# An antibody against a HicB-like antitoxin

An aspartate at the end of a helix marks this site, where it meets both an arginine and a tyrosine of the starting antibody Fv. The target is a HicB-like antitoxin domain-containing protein from Candidatus Magnetobacterium casensis. All structures and binding effects here are computed; none is measured.

Target: MLLLKILAKQGIIAESRDYKVLMKLDGGEMREVILYPGEDGYWVVECPSLPGCVSQGKTKKEAIKNIKEAISCYIHALEEDNLPVPKEKFEVSVVVI

Starting antibody: VH: EVQLVESGGGLVKPGGSLKLSCAASGFTFKYYNMSWVRQTPEKRLELVAHIGAVSGETYYPDTVKGRFTISRDNAKNTLYLQMSSLKSEDTAMYYCTRFFMGRLIFVYWGQGTTLTVSS VL: DIVMTQSHKFMSTSVGDRVSITCKASQDIGNNLAWYQQRPGQSPKLLIYSASSRNTGVPDRFTGSGSGTDFTFTISSVQAEDLAVYYCQQDYGNTATFGGGTKLEIK

Predicted complex (target, then binder):
């Protein structure tokens, strides 16, 4: 299993448990996302299989909605540019340090 | 063909304000993260800001944070940079850039627009 | 902040020569490094991303190598049109910082 180092404020990420979410996209494709608290009460969500695909929301629900749309745009941009779409490998793990 | 056309540069006194625009064409604008990169008279390249495709999440380096605001209008295919409290150190050629989605890599650059901040 | 250092500000060479330009990162950035060419009077142009991947349309004479902190950009047989400034840039995390540039002069 590949260890993923979660980057944000160091202490906050190390204390986050059960924030891995499996997301079903339109068309049935599955993507793992990581949801954690950010600055000023916002929730940050990122998709590790799509490097740099990050979003946020004032609530967990809003953040999840936003990352779903961001993943769609990310994939459409790759397809428009004729670039390969990275496959989901289901390798995300959250560990207690 | 991907095109990015910057406009709105000019001469401004210290403390002044100016808004830059970038007209985009040849790609589906709303899918892509966009940024502003500037080149100083010493030929140094510096990221000024970037903005997310849909959620509009923004980033600013400390040198401009609080003074500059990046924004976009997806309906008009236009990127903006509102600059205020301008300093002489802000004198540069400002490029609109489109990057590879999710990567802070600048695939396409406009021709640039020049800002000069001088007394 | 991640500081990118190009130790040579200029390099002089002749057409047909092999030339290498170095770039050093202040911390391990993996392969998150790009190289740009800027010809006189033009905007920068992406040549290499992910340390060694050529962008579409970039000639085979341009190569990149390295990982971690030490990176090299090589032109295997310099052409007259390669007169330009070459910049490295890290794309590790949510920032981008550039090296100071290396100007290649053709004799």
């Amino acid at each position: 299993m590949l260890l993923l180092k979660i980057l944000a404020k160091q202490g906050i990420i190390a204390e986050s448990r059960d924030y891995k979410v499996l997301m079903k996209l339109d068309g049935g494709e599955m993507r793992e996302v990581i949801l954690y608290p950010g600055e000023d009460g916002y929730w940050v969500v990122e998709c590790p299989s799509l490097p740099g695909c990050v979003s946020q929301g004032k609530t967990k629900k809003e953040a999840i909605k936003n990352i779903k749309e961001a993943i769609s745009c990310y994939i459409h941009a790759l397809e428009e540019d004729n670039l390969p779409v990275p496959k989901e490998k289901f390798e995300v793990s959250v560990v207690v340090i | 063909e991907v095109q990015l056309v910057e406009s709105g540069g000019g001469l401004v006194k210290p403390g002044g304000s100016l808004k830059l625009s970038c007209a985009a064409s040849g790609f589906t604008f709303k899918y892509y993260n966009m940024s502003w990169v500037r080149q100083t008279p010493e030929k140094r390249l510096e990221l000024v800001a970037h903005i997310g495709a849909v959620s509009g999440e923004t980033y600013y380096p400390d040198t401009v944070k609080g003074r500059f605001t990046i924004s976009r209008d997806n309906a008009k295919n236009t990127l903006y940079l509102q600059m205020s409290s301008l300093k002489s150190e802000d004198t540069a050629m400002y490029y609109c850039t489109r990057f590879f989605m999710g990567r802070l890599i600048f695939v396409y650059w406009g021709q640039g627009t020049t800002l000069t901040v001088s007394s | 902040d991640i500081v990118m250092t190009q130790s040579h500000k200029f390099m002089s060479t002749s057409v047909g020569d092999r030339v290498s330009i170095t770039c050093k990162a202040s911390q391990d950035i993996g392969n998150n490094l790009a190289w740009y060419q800027q010809r006189p009077g033009q905007s920068p142009k992406l040549l290499i991303y992910s340390a060694s991947s050529r962008n579409t349309g970039v000639p085979d004479r341009f190569t990149g190598s390295g990982s971690g902190t030490d990176f090299t950009f090589t032109i295997s047989s310099v052409q007259a049109e390669d007169l330009a400034v070459y910049y490295c840039q890290q794309d590790y995390g949510n920032t981008a910082t550039f090296g100071g540039g290396t100007k290649l002069e053709i004799k």

Numbering is sequential along each chain. Initially, heavy-chain Arg98 forms a salt bridge with target Asp81, while heavy-chain Thr28, Tyr31 and Tyr32 lie along the same helix.

## The loops along the helix

How do glycine in place of heavy-chain Phe27, phenylalanine in place of Met101 and glutamine in place of Gly102 affect the bound state?

It is predicted to be greatly destabilised, so the starting design remains the current lead. There, the backbone of heavy-chain Met101 hydrogen-bonds to target Tyr74, while the other two positions only graze the target. The variant cannot be placed reliably. Crowding near Tyr74 is one possible cause, and loss of support for CDR-H1 another.

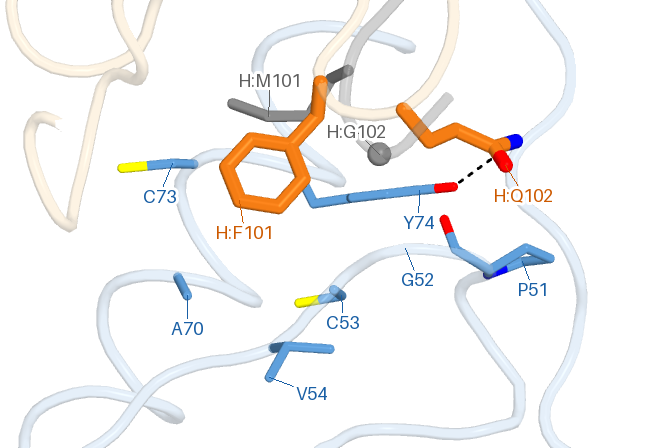
Phenylalanine and glutamine at heavy-chain 101 and 102 near target Pro51 and Tyr74, with old side chains gray, new ones orange and target residues blue. Here and below, any dashes link polar atoms that lie close in one sampled model; the text follows the consensus of the predictions, so the two can differ.

Do leucine in place of heavy-chain Phe27, histidine in place of Tyr31 and arginine in place of Tyr32 weaken or strengthen the grip?

They sharply weaken the predicted grip. In the current lead, heavy-chain Tyr31 rests against target Cys73, His76 and Ala77, and its neighbour Tyr32 hydrogen-bonds to target Glu80 and Asp81. No dependable complex emerges, perhaps because both tyrosine rings are gone.

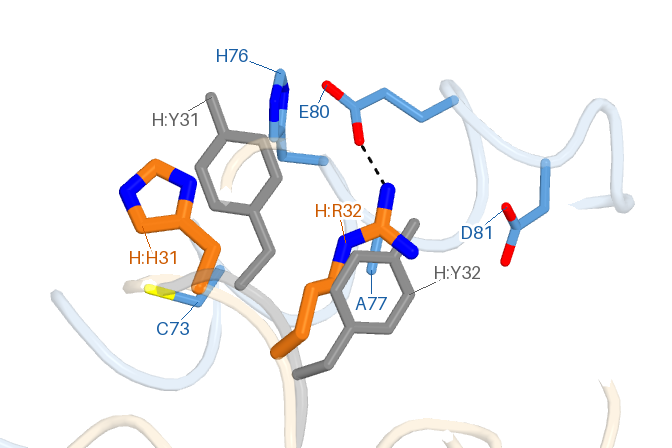
Histidine and arginine at heavy-chain 31 and 32 near target His76, Glu80 and Asp81.

Would a variant with lysine in place of heavy-chain Tyr32 outcompete the current lead?

No, it is expected to lose badly. The tyrosine covers target Ala77, Glu80 and Asp81 while hydrogen-bonding to both acids; with lysine, the binding geometry is uncertain. This lone mutation suggests that a complementary charge cannot replace a rigid ring with a well-placed hydroxyl.

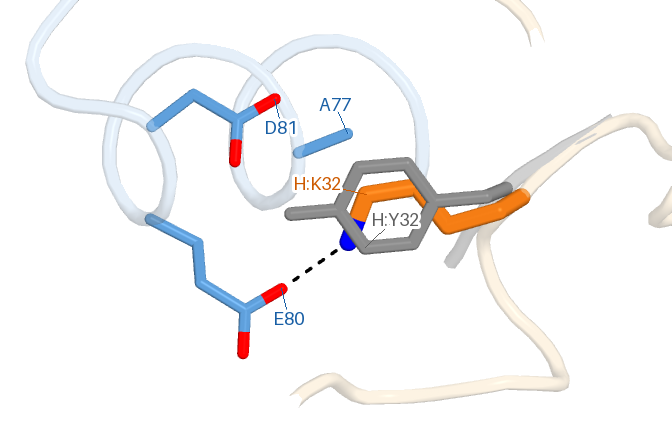
Lysine at heavy-chain 32 near target Ala77, Glu80 and Asp81.

Does binding survive lysine in place of heavy-chain Thr28, proline in place of Val54 and leucine in place of Gly102?

No, predicted binding weakens greatly, with no trustworthy arrangement to inspect. Heavy-chain Thr28 normally hydrogen-bonds to target Glu80, and heavy-chain Val54 lies against target Glu69 and Cys73. Lysine may disturb the short polar link, while proline and leucine may restrict their loops.

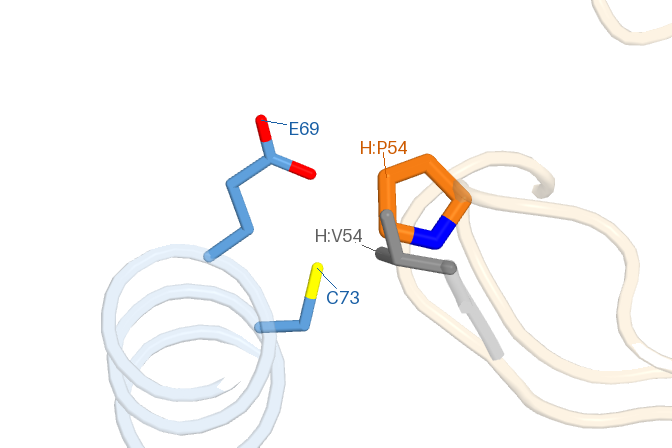
Proline at heavy-chain 54 near target Glu69 and Cys73.

Is the binder improved by lysine in place of heavy-chain Thr28, leucine in place of Tyr32 and tyrosine in place of Val54?

It appears not; modelled binding is far worse, and the new contacts are unresolved. Both heavy-chain hydroxyls facing target Glu80 disappear, a plausible cost, though the bulky ring at position 54 may also matter.

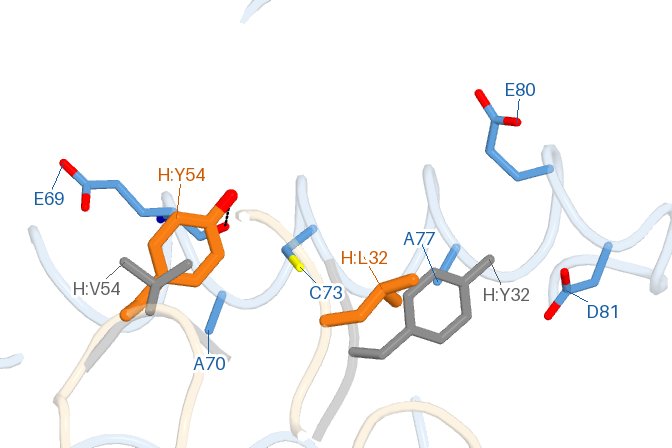
Leucine and tyrosine at heavy-chain 32 and 54 near target Glu69, Cys73 and Glu80.

## The strand and the helix face

What do leucine in place of heavy-chain Glu57 and threonine in place of Met101 do to the bound state?

They are predicted to stabilise it, and both enter the current lead. Heavy-chain Leu57 keeps the contact with target Gln56 and adds target Val54. Heavy-chain Thr101 trades a backbone hydrogen bond for packing against target Tyr74, Ala77 and Leu78. Better coverage of nonpolar surface probably helps, although neither mutation is tested alone.

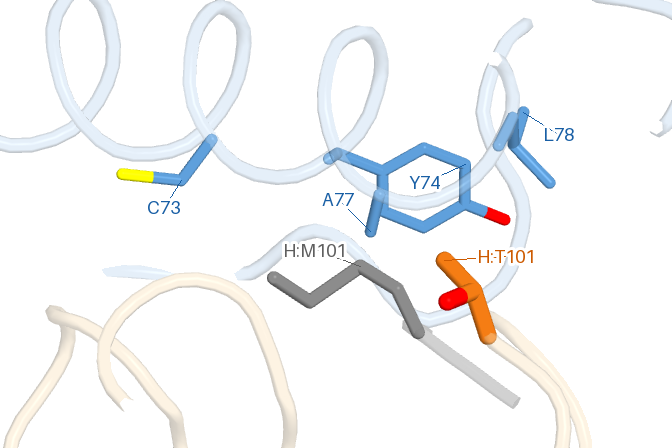
Threonine at heavy-chain 101 near target Tyr74, Ala77 and Leu78.

Would glutamate in place of heavy-chain Tyr32, glutamate in place of Leu57 and tyrosine in place of Gly102 let the antibody outcompete the current lead?

No, it is predicted to fall far behind, with no convincing docked position. Heavy-chain Tyr32, which now also hydrogen-bonds to the backbone of target Ala77, gives way to an acid that target Glu80 and Asp81 could repel. The leucine against target Val54 goes too, and a large ring replaces the glycine near target Pro51.

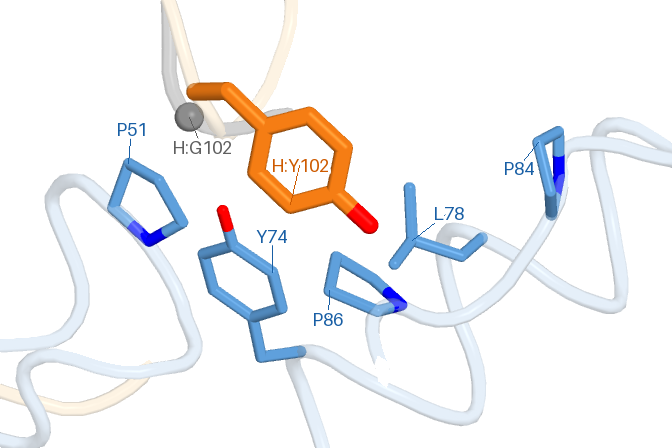
Tyrosine at heavy-chain 102, laid onto the earlier design's pose, near target Pro51, Tyr74 and Leu78.

Is the grip weaker or stronger with glycine in place of heavy-chain Thr28 and aspartate in place of Tyr31?

Much weaker, by prediction, and the model settles on no clear complex. Glycine lacks the hydroxyl that reaches target Glu80. Aspartate removes the ring covering target Cys73, His76 and Ala77, and its charge probably suits this acidic helix poorly.

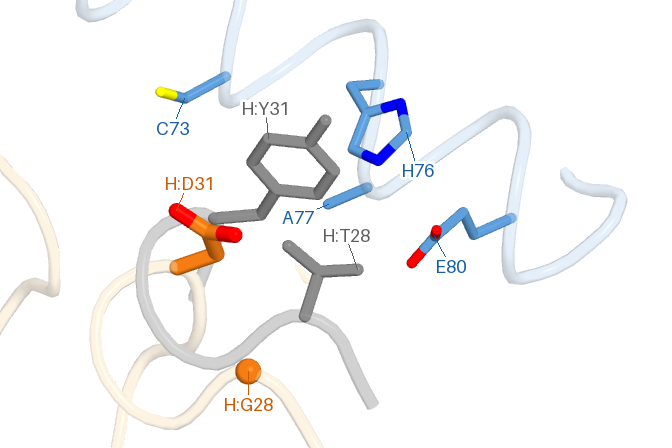
Glycine and aspartate at heavy-chain 28 and 31 near target Cys73, His76 and Glu80.

Does binding come through glycine in place of heavy-chain Ser55 intact?

Yes, predicted binding improves, and the glycine joins the current lead. The serine presses against target Ser55, whereas glycine only brushes target Ser55, Gln56 and Asn66. Next door, however, heavy-chain Val54 gains contact with target Asn66. A smaller, more flexible residue may let its neighbour settle closer.

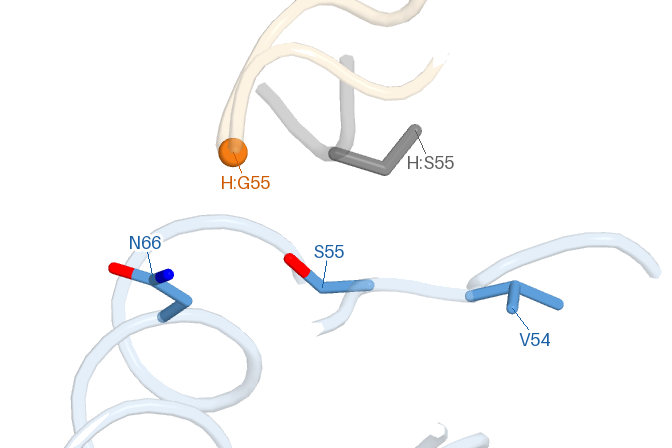
Glycine at heavy-chain 55 near target Val54, Ser55 and Asn66.

## CDR-H3 and the end of the helix

Do phenylalanine in place of heavy-chain Leu57, lysine in place of Phe100 and histidine in place of Thr101 improve the binder?

Apparently not; computed binding worsens greatly. Heavy-chain Phe57 adds target Ser55 to its contacts, while heavy-chain Lys100 loses a faint touch on target Leu83. Heavy-chain His101 leaves target Tyr74 but reaches Leu83 and hydrogen-bonds to Asp81. A salt bridge also appears between heavy-chain Lys65 and target Glu39. Losing Tyr74 may matter, but the contacts do not readily explain so large a drop.

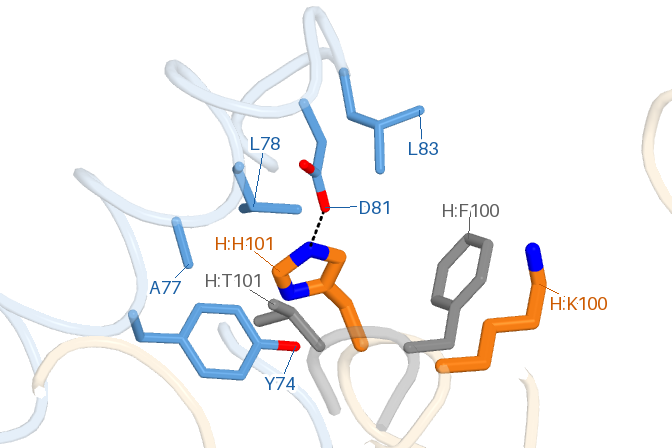
Lysine and histidine at heavy-chain 100 and 101 near target Tyr74, Asp81 and Leu83.

How does the bound state respond to leucine in place of heavy-chain Lys30, phenylalanine in place of Leu57 and valine in place of Thr101?

It is destabilised in the prediction. Heavy-chain position 30 still skims target Cys73, and valine keeps the packing partners of the similarly shaped threonine. Heavy-chain Phe57, however, lacks the contact with target Val54, and heavy-chain Val54 lets go of target Asn66. The cost may therefore lie in CDR-H2.

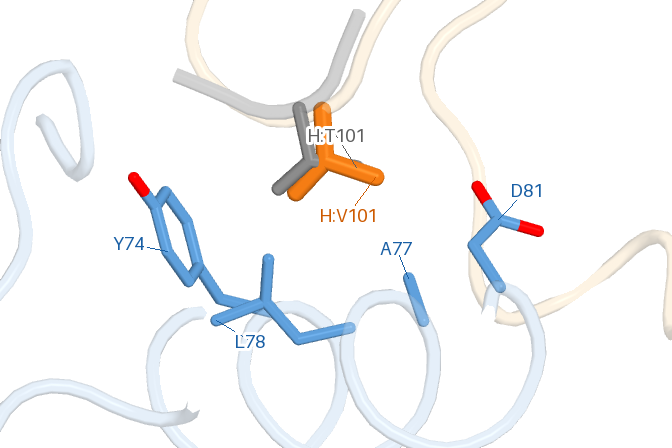
Valine at heavy-chain 101 near target Tyr74, Ala77 and Leu78.

Do lysine in place of heavy-chain Tyr31 and histidine in place of Phe100 loosen or tighten the grip?

They greatly loosen the modelled grip, leaving the antibody's placement uncertain. Heavy-chain Phe100 only grazes target Leu83 in the current lead, so losing the tyrosine's flat surface against target Cys73, His76 and Ala77 seems the likelier cause.

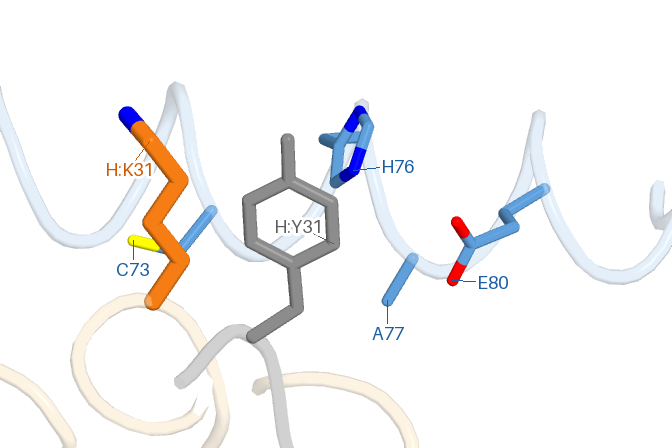
Lysine at heavy-chain 31 near target Cys73, His76 and Ala77.

## CDR-H2 and the middle of the helix

Would a variant with aspartate in place of heavy-chain Gly52, isoleucine in place of Val54 and leucine in place of Phe100 outcompete the current lead?

Yes, it is predicted to, and all three mutations are carried forward. Heavy-chain Asp52 lightly touches target Val54, where glycine has no steady contact. Heavy-chain Ile54 keeps target Asn66 and Glu69 but releases Ala70 and Cys73, and heavy-chain Ala53 takes up that cysteine. Heavy-chain Leu100 still grazes target Leu83. CDR-H2 may fit better overall, though no single mutation can be credited.

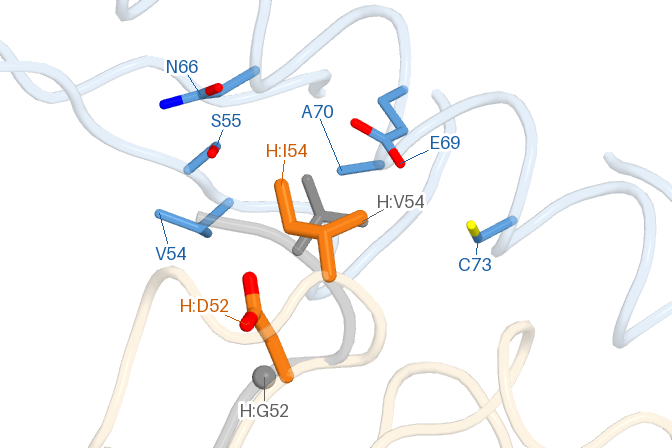
Aspartate and isoleucine at heavy-chain 52 and 54 near target Val54, Asn66, Glu69 and Cys73.

Does binding withstand histidine in place of heavy-chain Ile54 and asparagine in place of Gly102?

No, predicted binding falls steeply. Histidine loses target Asn66 and scarcely reaches Glu69. Asparagine makes fuller contact with target Tyr74 than glycine does, but may strain a turn that needs glycine's flexibility.

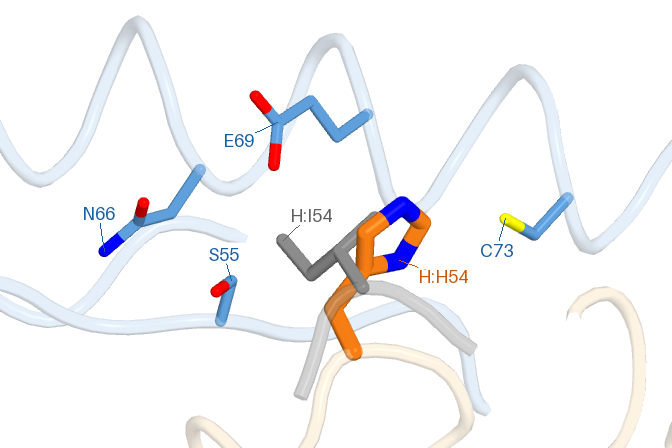
Histidine at heavy-chain 54 near target Asn66 and Glu69.

Is the antibody better with valine in place of heavy-chain Tyr32 and arginine in place of Ile54?

It appears not; computed binding is far weaker. Arginine hydrogen-bonds to target Asn66 and forms a salt bridge with Glu69. Valine, however, keeps only a glancing contact with target Ala77, and heavy-chain Ala53 leaves target Cys73. The new polar links probably cannot repay the loss of the tyrosine's network.

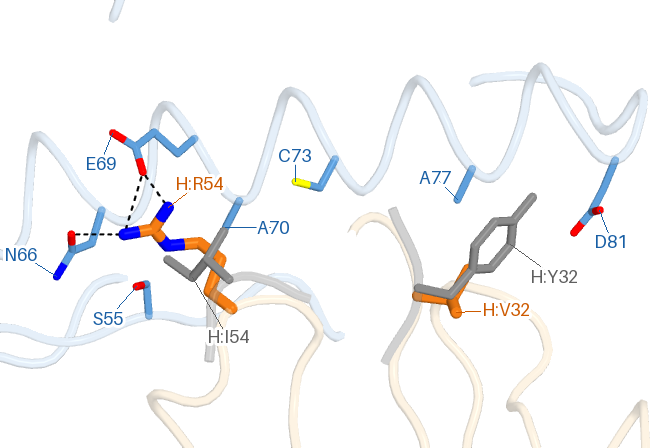
Valine and arginine at heavy-chain 32 and 54 near target Asn66, Glu69 and Ala77.

## The whole interface

The best design carries heavy-chain Asp52, Ile54, Gly55, Leu57, Leu100 and Thr101, with the light-chain sequence unchanged. It is predicted to bind far better than the start, through a confidently modelled interface.

Final antibody: VH: EVQLVESGGGLVKPGGSLKLSCAASGFTFKYYNMSWVRQTPEKRLELVAHIDAIGGLTYYPDTVKGRFTISRDNAKNTLYLQMSSLKSEDTAMYYCTRFLTGRLIFVYWGQGTTLTVSS VL: DIVMTQSHKFMSTSVGDRVSITCKASQDIGNNLAWYQQRPGQSPKLLIYSASSRNTGVPDRFTGSGSGTDFTFTISSVQAEDLAVYYCQQDYGNTATFGGGTKLEIK

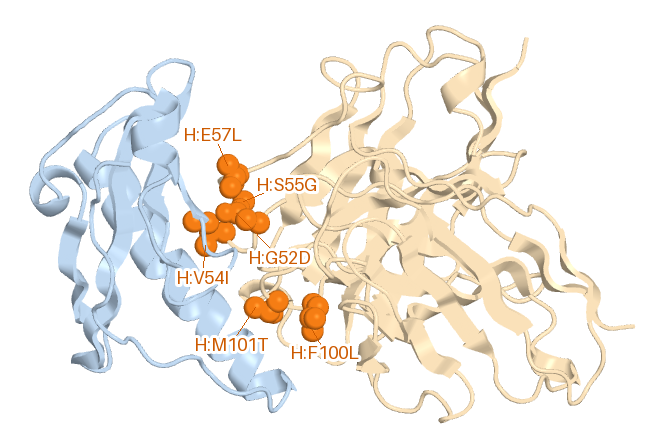
The final complex, with the target pale blue, the antibody pale orange and side chains that differ from the start as orange spheres.

Along the helix, the predictions favor tyrosine at heavy-chain 32, packing against and hydrogen-bonding to target Ala77, Glu80 and Asp81. They also favor keeping the hydroxyl of heavy-chain Thr28 and the ring of Tyr31, though neither is changed alone. Heavy-chain Arg98, never mutated, supplies the salt bridge to target Asp81.

Elsewhere they favor modest, largely nonpolar heavy-chain side chains: a branched one at 54 against target Asn66 and Glu69, alanine at 53 against target Cys73, leucine at 57 on the strand, and threonine at 101 against target Tyr74, Ala77 and Leu78. Glycine at heavy-chain 55 is the only gain shown in isolation.

They disfavor exchanging either CDR-H1 tyrosine for a charged residue, even one that complements the target. Every variant that enlarges heavy-chain Gly102 also fares far worse, always alongside other mutations. Against this target, the predictions reward keeping the existing fit over trading it for a new salt bridge.